# How a Nanobody Reads a Helical Face of an Antirestriction Protein

The target is an antirestriction protein from Alcaligenaceae, shown here as a sequence that may be one domain of a longer chain. Proteins of this family help incoming DNA escape a bacterium's restriction enzymes.

Target sequence: MIHDLQIHVTEITDEQRFCFTSKLFGERAFLEGEIAVYQWMRQLCTTYNGGYWRFFSLSNGGYFMQPDVDDTLHLVWPLNWSDEVVSAQAAGIVATMFGLSQAMATFSDEVMIENYHKLREFLGQHPESRAMFRLID

The site is mostly helical. Trp40, Phe98, Met104, Ile113 and Tyr116 give it a greasy, partly aromatic character, while Glu110, Glu114, His117 and Arg120 add charged and polar edges. Trp77 and Leu79 lie nearby, as does the chain's end at Ile136 and Asp137.

The binder is a nanobody, a single antibody domain that makes its contacts through three loops, CDR1 to CDR3. Residues are numbered sequentially along each chain shown, not by an antibody scheme.

Starting nanobody: EVQLVESGGGLVQAGGSLRLSCAASGSTVRSFLMRWYRQAPGKQRELVASILNIGFIYYVDSVKGRFTISRDNAENTLYLQMNSLKPEDTAVYYCWDLRLGSGISYYWGQGTQVTVSS

Predicted starting complex, target first:
Amino acid sequence: MIHDLQIHVTEITDEQRFCFTSKLFGERAFLEGEIAVYQWMRQLCTTYNGGYWRFFSLSNGGYFMQPDVDDTLHLVWPLNWSDEVVSAQAAGIVATMFGLSQAMATFSDEVMIENYHKLREFLGQHPESRAMFRLID
Amino acid sequence: EVQLVESGGGLVQAGGSLRLSCAASGSTVRSFLMRWYRQAPGKQRELVASILNIGFIYYVDSVKGRFTISRDNAENTLYLQMNSLKPEDTAVYYCWDLRLGSGISYYWGQGTQVTVSS
């Protein structure tokens, strides 16, 4: 059953990285959206101090970005009392979803709603899904 | 299926106040994102204010400091407190509600007329 719905991850490299944020946030929101992701990462993770981010596409048409770090990250969001230790991928997906949420509050473009939902579908199959859903709920 | 019913519109003099309500019914899935839009005669529908399940709030510049969006999760109701109303606030106001379950579902209300006389 799960095997029929498997969503595959592909890293976006080289020149295709240039267009990533416009694909994720749309033409109107891509600058504010990208900034929002980084700001959310800093709010959620007190040890985060910047760095290189890797970009990914999903076989369902979604997108996410993650910090290029080898260690787990401690994410805390007081408004929903979440306190989680997660992989760099899970942390990046959560920060991406917070960035999309903030951009959707400001911009009415449907592309971000669709991308948020596609990423939420991927969360459902992720090994860290419980921690990730607690953070974004 | 979710149904949205707006209320609280009407005729008010410039400088006055109105409080719009949008009651949602028909689903146990909680709202993810709620918005107020408005459409003046001959103009496109425009975003006025947004509120997210995680607490973020946005206002268009023309209403900042005058309008307050809020929601009551227990009563599943969205509000827009509109103070210091101006004739240019005259429009039909619509609520909009996005819910995320197994798919994307979003709903529009029927609209409520706000008319601000000079």
């Amino acid at each position: 059953m799960i095997h029929d719905l498997q969503i595959h991850v592909t890293e976006i490299t080289d020149e295709q990285r240039f267009c990533f944020t416009s694909k994720l946030f749309g033409e109107r929101a891509f600058l504010e959206g990208e900034i929002a992701v980084y700001q959310w990462m800093r709010q959620l993770c007190t040890t985060y101090n910047g760095g290189y981010w890797r970009f990914f596409s999903l076989s369902n048409g979604g997108y996410f970005m993650q910090p290029d770090v080898d260690d787990t990250l401690h994410l805390v969001w007081p408004l929903n009392w979440s306190d989680e230790v997660v992989s760099a991928q899970a942390a990046g997906i959560v920060a991406t979803m917070f960035g999309l949420s903030q951009a959707m509050a400001t911009f009415s473009d449907e592309v971000m709603i669709e991308n948020y939902h596609k990423l939420r579908e991927f969360l459902g199959q992720h090994p860290e899904s419980r921690a990730m859903f607690r953070l974004i709920d | 299926e979710v149904q949205l019913v707006e209320s609280g519109g009407g005729l008010v003099q410039a400088g006055g106040s109105l409080r719009l309500s949008c009651a949602a019914s028909g689903s146990t899935v909680r709202s993810f994102l709620m918005r107020w839009y408005r459409q003046a005669p001959g103009k496109q529908r425009e975003l006025v204010a947004s509120i997210l399940n995680i607490g973020f709030i946005y206002y268009v510049d023309s209403v900042k400091g005058r309008f307050t969006i809020s929601r009551d999760n227990a009563e599943n109701t969205l509000y827009l407190q509109m103070n210091s109303l101006k004739p240019e606030d005259t429009a039909v106001y619509y609520c909009w509600d996005l819910r995320l379950g197994s798919g994307i579902s979003y709903y529009w209300g029927q609209g409520t007329q706000v008319t601000v006389s000079s």

No binder described here has been made or tested: the structures are modelled, and every effect on binding is a prediction. Each variant is compared with the running best, which at first is the starting nanobody.

## p.Arg35Glu

Arg35 sits in CDR1. Its side chain hydrogen-bonds to the backbone of the target's Met104 and Phe107 and packs against Ser108. The swap puts an acid in place of this long base.

The variant is disfavored by the calculation, and Arg35 stays. The model does not settle on a placement for Glu35, so its contacts are unknown. A plausible reason is that a shorter side chain of opposite charge cannot take over arginine's hydrogen bonds.

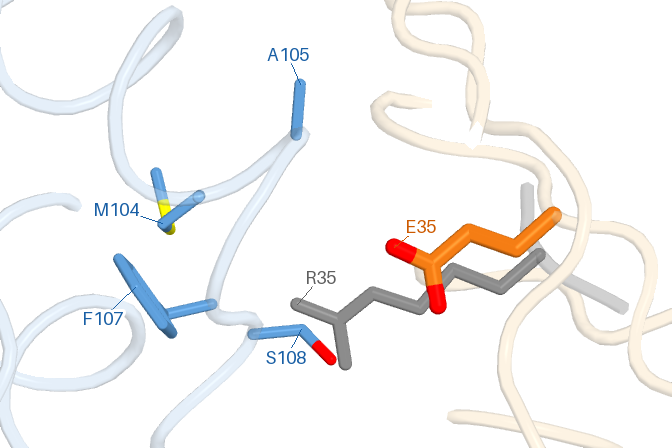
Close-up of p.Arg35Glu, with the old side chain gray, the new one orange and the target's Met104, Ala105, Phe107 and Ser108 blue. The close-ups each come from a single predicted structure, whose polar contacts are dashed; the text follows the consensus of the predictions, so the two can differ.

## p.Tyr58Gln

Tyr58, in CDR2, lies against the target's Ala105 and Thr106. Glutamine replaces its aromatic ring with a flexible, polar chain.

This swap is predicted to be harmful, and the running best keeps Tyr58. No reliable position emerges for Gln58, so the contacts cannot explain the loss.

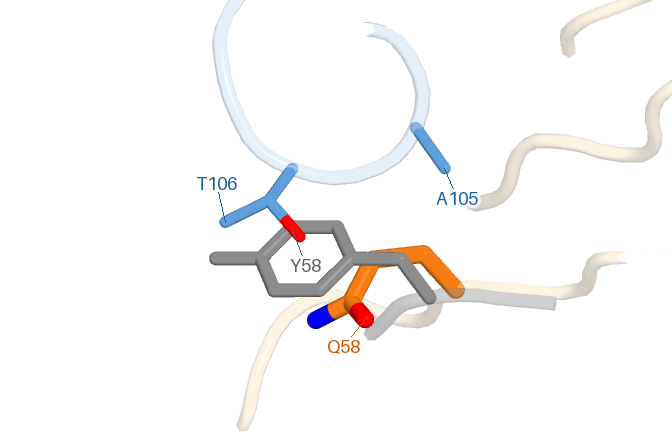
Close-up of p.Tyr58Gln beside the target's Ala105 and Thr106.

## p.Leu100Val

Leu100 of the binder belongs to CDR3 and packs against the target's Tyr116 and Arg120. Valine is also greasy, but shorter.

A predicted loss follows, and Leu100 is retained. The modelled pose of the variant is too uncertain to show what Val100 touches. The shorter side chain may simply fill the space beside Tyr116 and Arg120 less well.

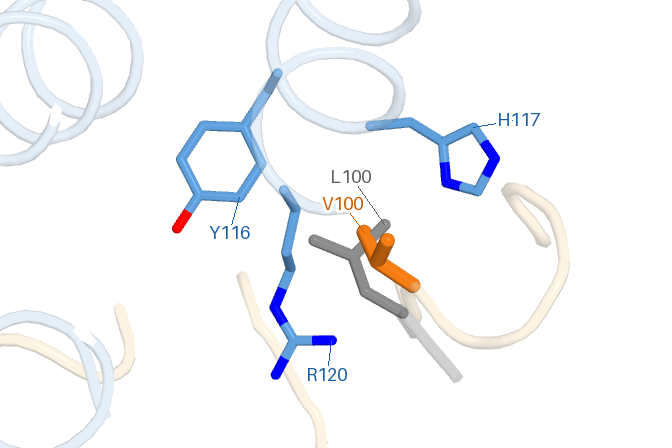
Close-up of p.Leu100Val beside the target's Tyr116, His117 and Arg120.

## p.Phe32Trp

Phe32, in CDR1, rests against the target's Met104 and Tyr116. Tryptophan keeps the aromatic character but is larger.

The calculation strongly disfavors the variant, so Phe32 remains. Where Trp32 would sit is unclear. Since aromaticity is preserved, the added bulk is the likelier problem, though no contact confirms it.

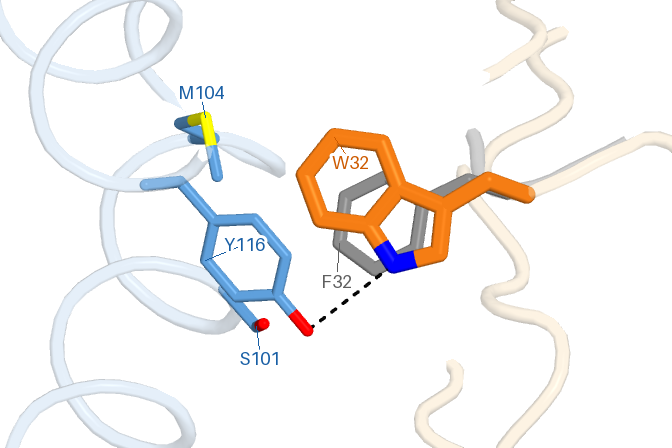
Close-up of p.Phe32Trp beside the target's Ser101, Met104 and Tyr116.

## p.Leu52Tyr + p.Leu98Phe

Two leucines change together. Leu52, in CDR2, packs against the target's Ser101 and Ala105; Leu98, in CDR3, packs against Ile113. Both swaps bring in a larger, aromatic side chain.

Together they are predicted to be severely damaging, and neither is carried forward. The model gives no dependable placement for either new residue. Excess bulk is a reasonable suspicion, but the pair cannot show which swap does the harm.

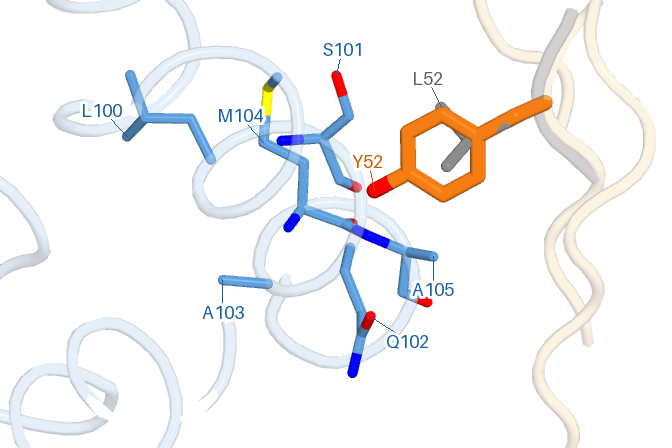
Close-up of p.Leu52Tyr, laid onto the earlier design's pose, beside the target's Leu100, Ser101, Gln102, Ala103, Met104 and Ala105.

## p.Leu52Val

Here Leu52 changes alone, to a smaller greasy residue. The leucine packs against the target's small Ser101 and Ala105.

A large predicted gain results, and Val52 enters the running best. It keeps the contacts with Ser101 and Ala105. Around it, Phe32 now reaches Ser101, Ile54 reaches Trp40, and the side chain of Asn53 hydrogen-bonds to the backbone of Ile136. The slimmer valine may let the neighboring binder residues settle closer to the target.

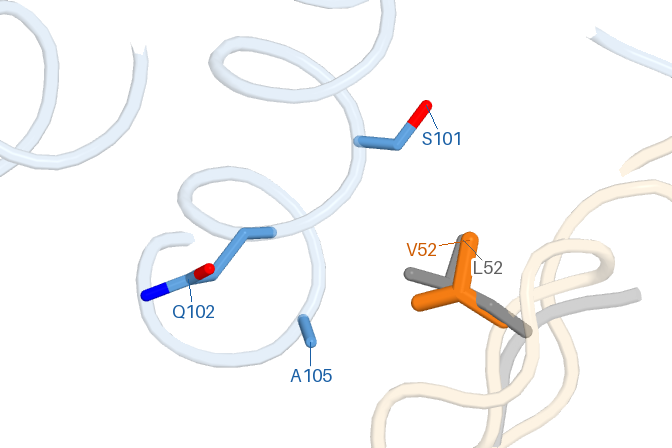
Close-up of p.Leu52Val beside the target's Ser101, Gln102 and Ala105.

## p.Asn53Thr + p.Tyr106Asp

Asn53, in CDR2, makes the side-chain hydrogen bond to the backbone of the target's Ile136. Tyr106, in CDR3, packs against Ile113. Threonine and aspartate replace them.

The combination is strongly disfavored by the calculation, so both original residues stay. Neither Thr53 nor Asp106 holds a steady contact with the target. Phe56 gains Trp40 and Ser101 but leaves Ala105, while Phe32 loses Ser101 and Ile54 loses Trp40. Losing the contacts of both replaced residues probably matters, but their shares cannot be separated.

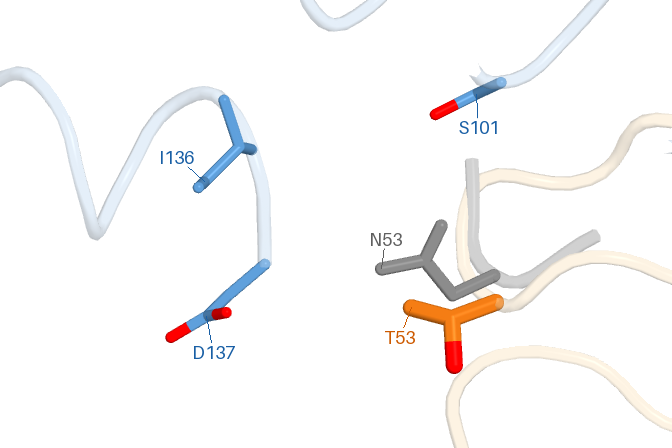
Close-up of p.Asn53Thr beside the target's Ser101, Ile136 and Asp137.

## p.Tyr58Asn + p.Tyr106Arg

Both tyrosines change to polar residues. Tyr58 packs against the target's Ala105 and Thr106, and Tyr106 against Ile113.

The pair is predicted to be advantageous, and both swaps join Val52 in the running best. Asn58 still packs against Ala105 and Thr106, while Arg106 forms salt bridges with Glu110 and Glu114. Ile54 gains Ile136 but gives up Trp40; Phe56 gains Trp40 and Ser101 but gives up Ala105; Phe32 loses Ser101. The attraction between Arg106 and the target's acids is a likely contributor, although neither swap is tested alone.

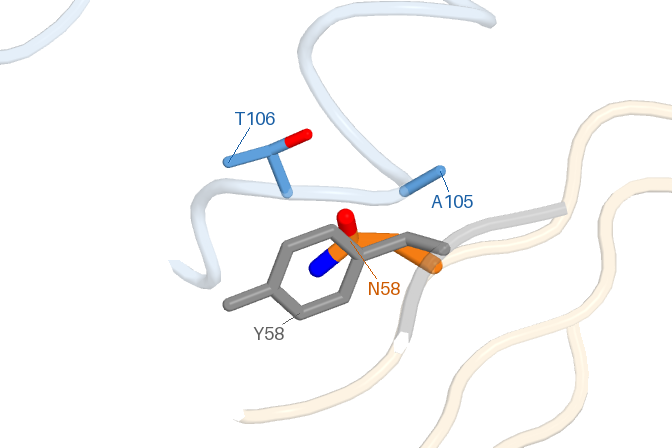
Close-up of p.Tyr58Asn beside the target's Ala105 and Thr106.

## p.Gly55Met + p.Leu100Ser

Gly55, in CDR2, makes only slight contact with the target's Leu79. Leu100 packs against Tyr116, His117 and Arg120. One swap adds a long greasy side chain; the other replaces a greasy one with a small polar one.

This variant is predicted to be very harmful, and the running best is unchanged. Met55 packs against Trp77, Leu79 and Phe98, and Ser100 both packs against and hydrogen-bonds to His117. Leu33 also gains Ile113, and Val52 gains Met104. Yet Arg35 loses its hydrogen bonds to Met104 and Phe107, and Ser50 loses its own to Ala105. Those losses may outweigh the new contacts, whichever swap causes them.

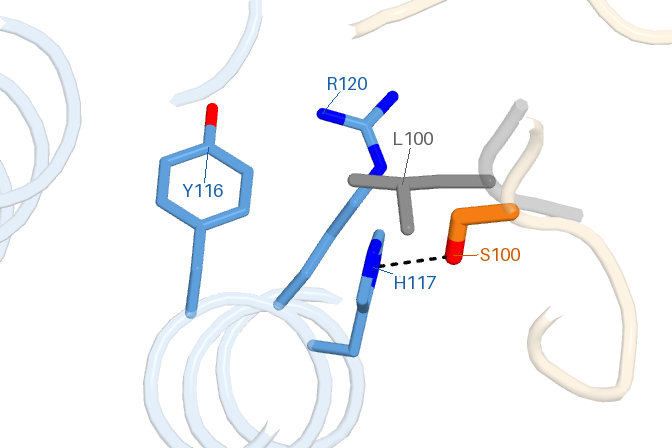
Close-up of p.Leu100Ser beside the target's Tyr116, His117 and Arg120.

## p.Phe56Glu

Phe56, in CDR2, packs against the target's Trp40, Phe98, Ser101 and Gln102. Glutamate puts a negative charge there.

A large predicted loss follows, and Phe56 stays. Glu56 keeps only the contact with Gln102. Ile54 regains Trp40 but loses Ile136, and Val52 loses Ala105. A charged side chain is probably a poor partner for a surface built around Trp40 and Phe98.

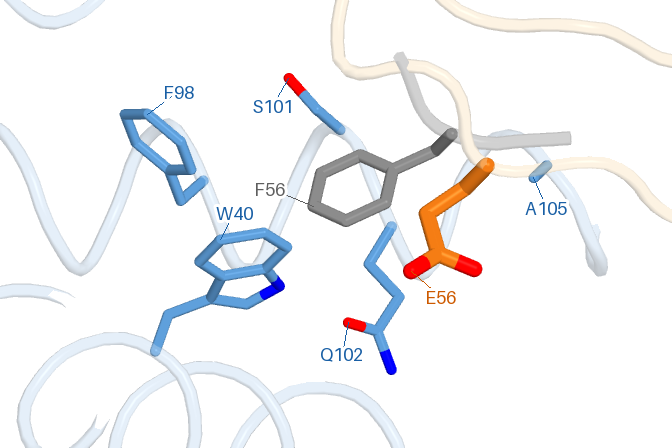
Close-up of p.Phe56Glu beside the target's Trp40, Phe98, Ser101, Gln102 and Ala105.

## p.Ser50Asp + p.Gly103Lys

Ser50, in CDR2, packs against the target's Ala105 and hydrogen-bonds to its backbone through the side chain. Gly103, in CDR3, only grazes His117. The swaps introduce an acid and a base.

Together they are predicted to be highly damaging, and neither is kept. Asp50 makes only faint contact with Met104 and Ala105, and Lys103 achieves no more at His117 than glycine did. Arg30 gains a salt bridge with Asp137, Asn58 a hydrogen bond to the backbone of Ala105, and Gly101 a backbone hydrogen bond to His117. Against this, Arg35 loses its hydrogen bonds and Asn58 its packing on Thr106. The loss of hydrogen bonds from Ser50 and Arg35 is a likely cause, but the pair leaves blame undivided.

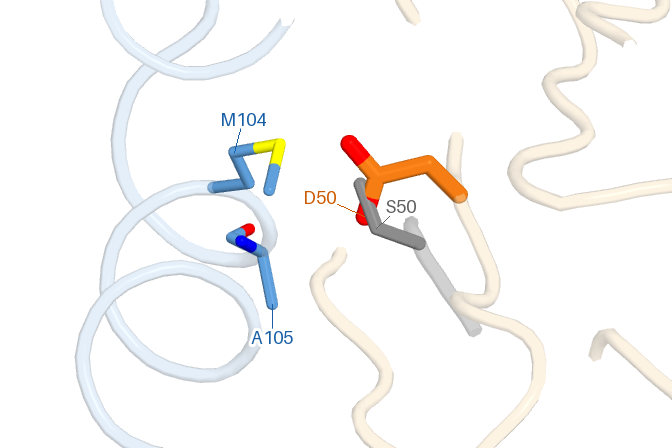
Close-up of p.Ser50Asp beside the target's Met104 and Ala105.

## p.Leu100Asn

Leu100 now changes alone, to a polar residue. The leucine packs against the target's Tyr116, His117 and Arg120.

The calculation disfavors this variant, and Leu100 is kept. Asn100 hydrogen-bonds to His117 but no longer packs against Tyr116 or Arg120. Elsewhere, Ile104 and Arg106 both lose contact with Glu114. One polar contact seems not to repay the lost greasy packing.

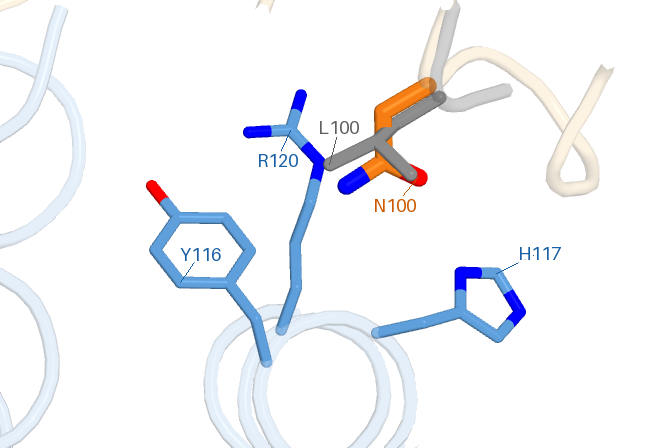
Close-up of p.Leu100Asn beside the target's Tyr116, His117 and Arg120.

## p.Ile54Val + p.Arg106His

Ile54, in CDR2, packs against the target's Phe98, Ser101 and Ile136. Arg106 holds the salt bridges with Glu110 and Glu114. Both swaps shorten the side chain.

The predicted effect is strongly harmful, and both residues are restored. The model does not place Val54 or His106 with confidence. Reduced reach could weaken either contact, but nothing here says which matters more.

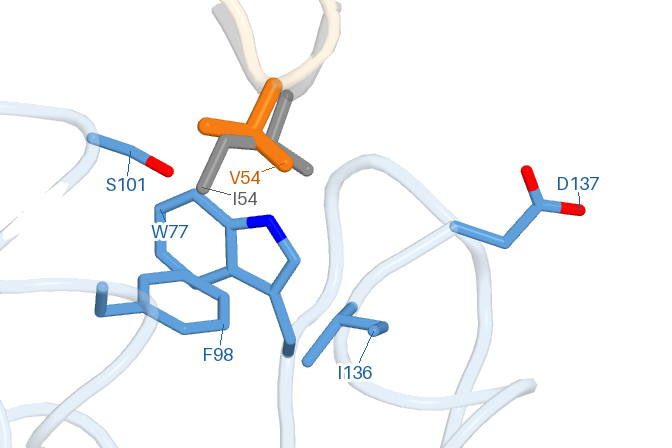
Close-up of p.Ile54Val beside the target's Trp77, Phe98, Ser101, Ile136 and Asp137.

## p.Gly55Asp + p.Leu100Asn

The Leu100 swap returns with a partner. Gly55 lightly contacts the target's Leu79, and Leu100 packs against Tyr116, His117 and Arg120.

The pair proves heavily disfavored by the calculation, and the running best stands. Asp55 hydrogen-bonds to Trp77 and packs against Trp77 and Leu79, while Asn100 contacts His117 alone. Ile54 loses Phe98 and Ile136, and Arg106 loses Glu114. Because p.Leu100Asn alone is less harmful against the same running best, Asp55 probably adds to the damage despite its new contacts.

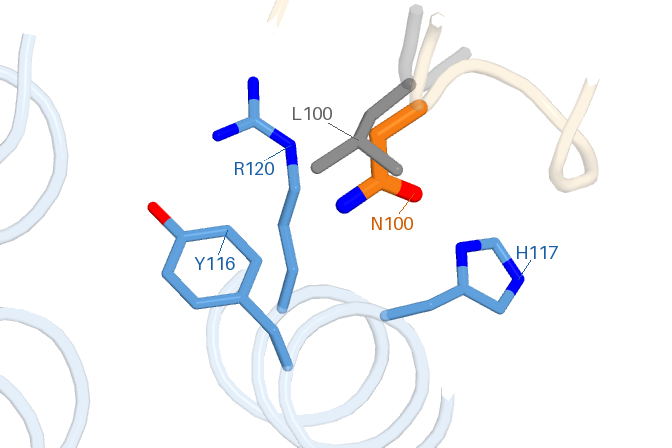
Close-up of p.Leu100Asn in the pair with p.Gly55Asp, beside the target's Tyr116, His117 and Arg120.

## p.Phe56Met

Phe56 packs against the target's Trp40, Phe98, Ser101 and Gln102. Methionine gives up the ring but remains greasy, and is more flexible.

The swap is favored by the calculation, so Met56 joins the running best. It keeps all of phenylalanine's contacts, although Val52 loses Ala105 and Arg106 loses Glu114. A flexible, uncharged side chain may suit this patch well, but the contacts alone do not explain the gain.

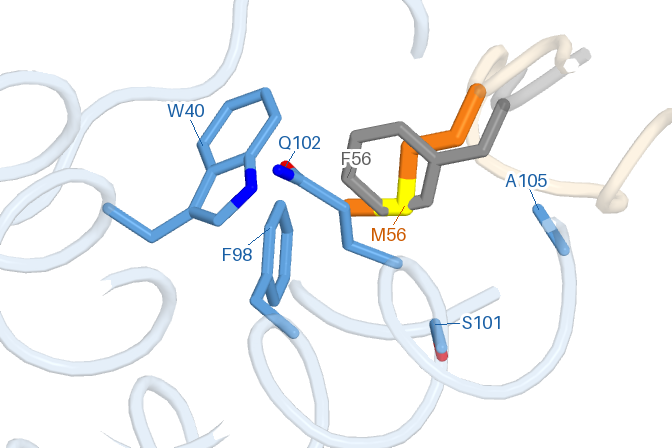
Close-up of p.Phe56Met beside the target's Trp40, Phe98, Ser101, Gln102 and Ala105.

## p.Leu98Trp

Leu98, in CDR3, packs against the target's Ile113. Tryptophan is much larger and aromatic.

A severe predicted loss follows, and Leu98 remains. Trp98 touches more of the target, packing against Met104, Ile113 and Tyr116, but Asn53 loses its hydrogen bond to the backbone of Ile136. The extra bulk may disturb the fit elsewhere.

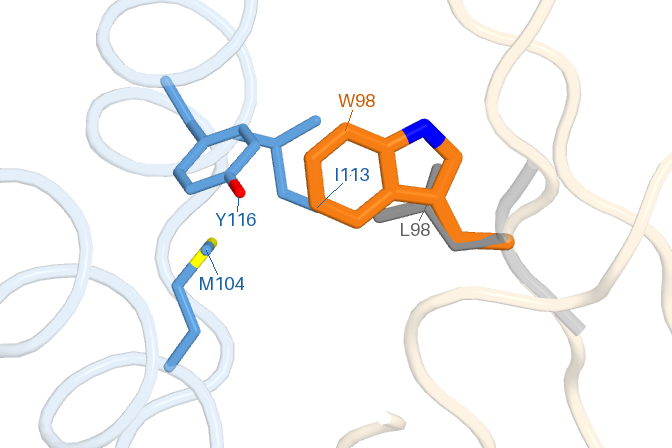
Close-up of p.Leu98Trp beside the target's Met104, Ile113 and Tyr116.

## The overall best design

The overall best is the variant with p.Leu52Val + p.Phe56Met + p.Tyr58Asn + p.Tyr106Arg, predicted to be far better than the starting nanobody.

Final nanobody: EVQLVESGGGLVQAGGSLRLSCAASGSTVRSFLMRWYRQAPGKQRELVASIVNIGMINYVDSVKGRFTISRDNAENTLYLQMNSLKPEDTAVYYCWDLRLGSGISRYWGQGTQVTVSS

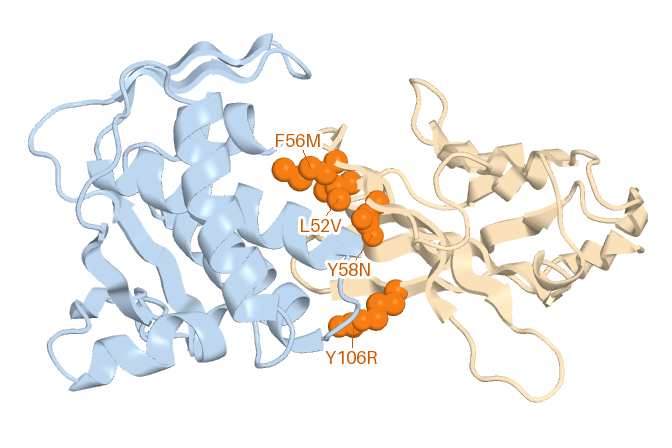
The whole final complex, with the target pale blue, the binder pale orange and the side chains that differ from the start shown as orange spheres.

## What this target wants from a binder

The predictions favor a greasy core with a few well-placed polar contacts. At position 52, beside the target's Ser101 and Ala105, they favor compact valine over leucine; tyrosine fares badly, though only alongside another swap. At 56, facing Trp40 and Phe98, they favor flexible, greasy methionine over phenylalanine and speak against glutamate.

In CDR3, leucine is the best choice tried at 100, where valine and asparagine each fail alone. Leucine also suits 98, against Ile113, where tryptophan is strongly disfavored. Phe32 likewise does better than tryptophan.

Arg35 is worth keeping for its hydrogen bonds to the backbone of Met104 and Phe107. Ser50 and Asn53 make similar bonds to Ala105 and Ile136, and Ile54 packs against Phe98 and Ile136; the case for these three is softer, since each was changed only in a pair. Arginine at 106, facing Glu110, and asparagine at 58 are favored together, so their separate worth is unknown. Glutamine at 58 was disfavored, but in the starting design.

The predictions advise against oversized side chains in tight places, charge against the aromatic patch, and additions at Gly55, which came out badly in both pairs tried. New contacts alone are a poor guide: several disfavored variants gain some while losing hydrogen bonds or packing elsewhere.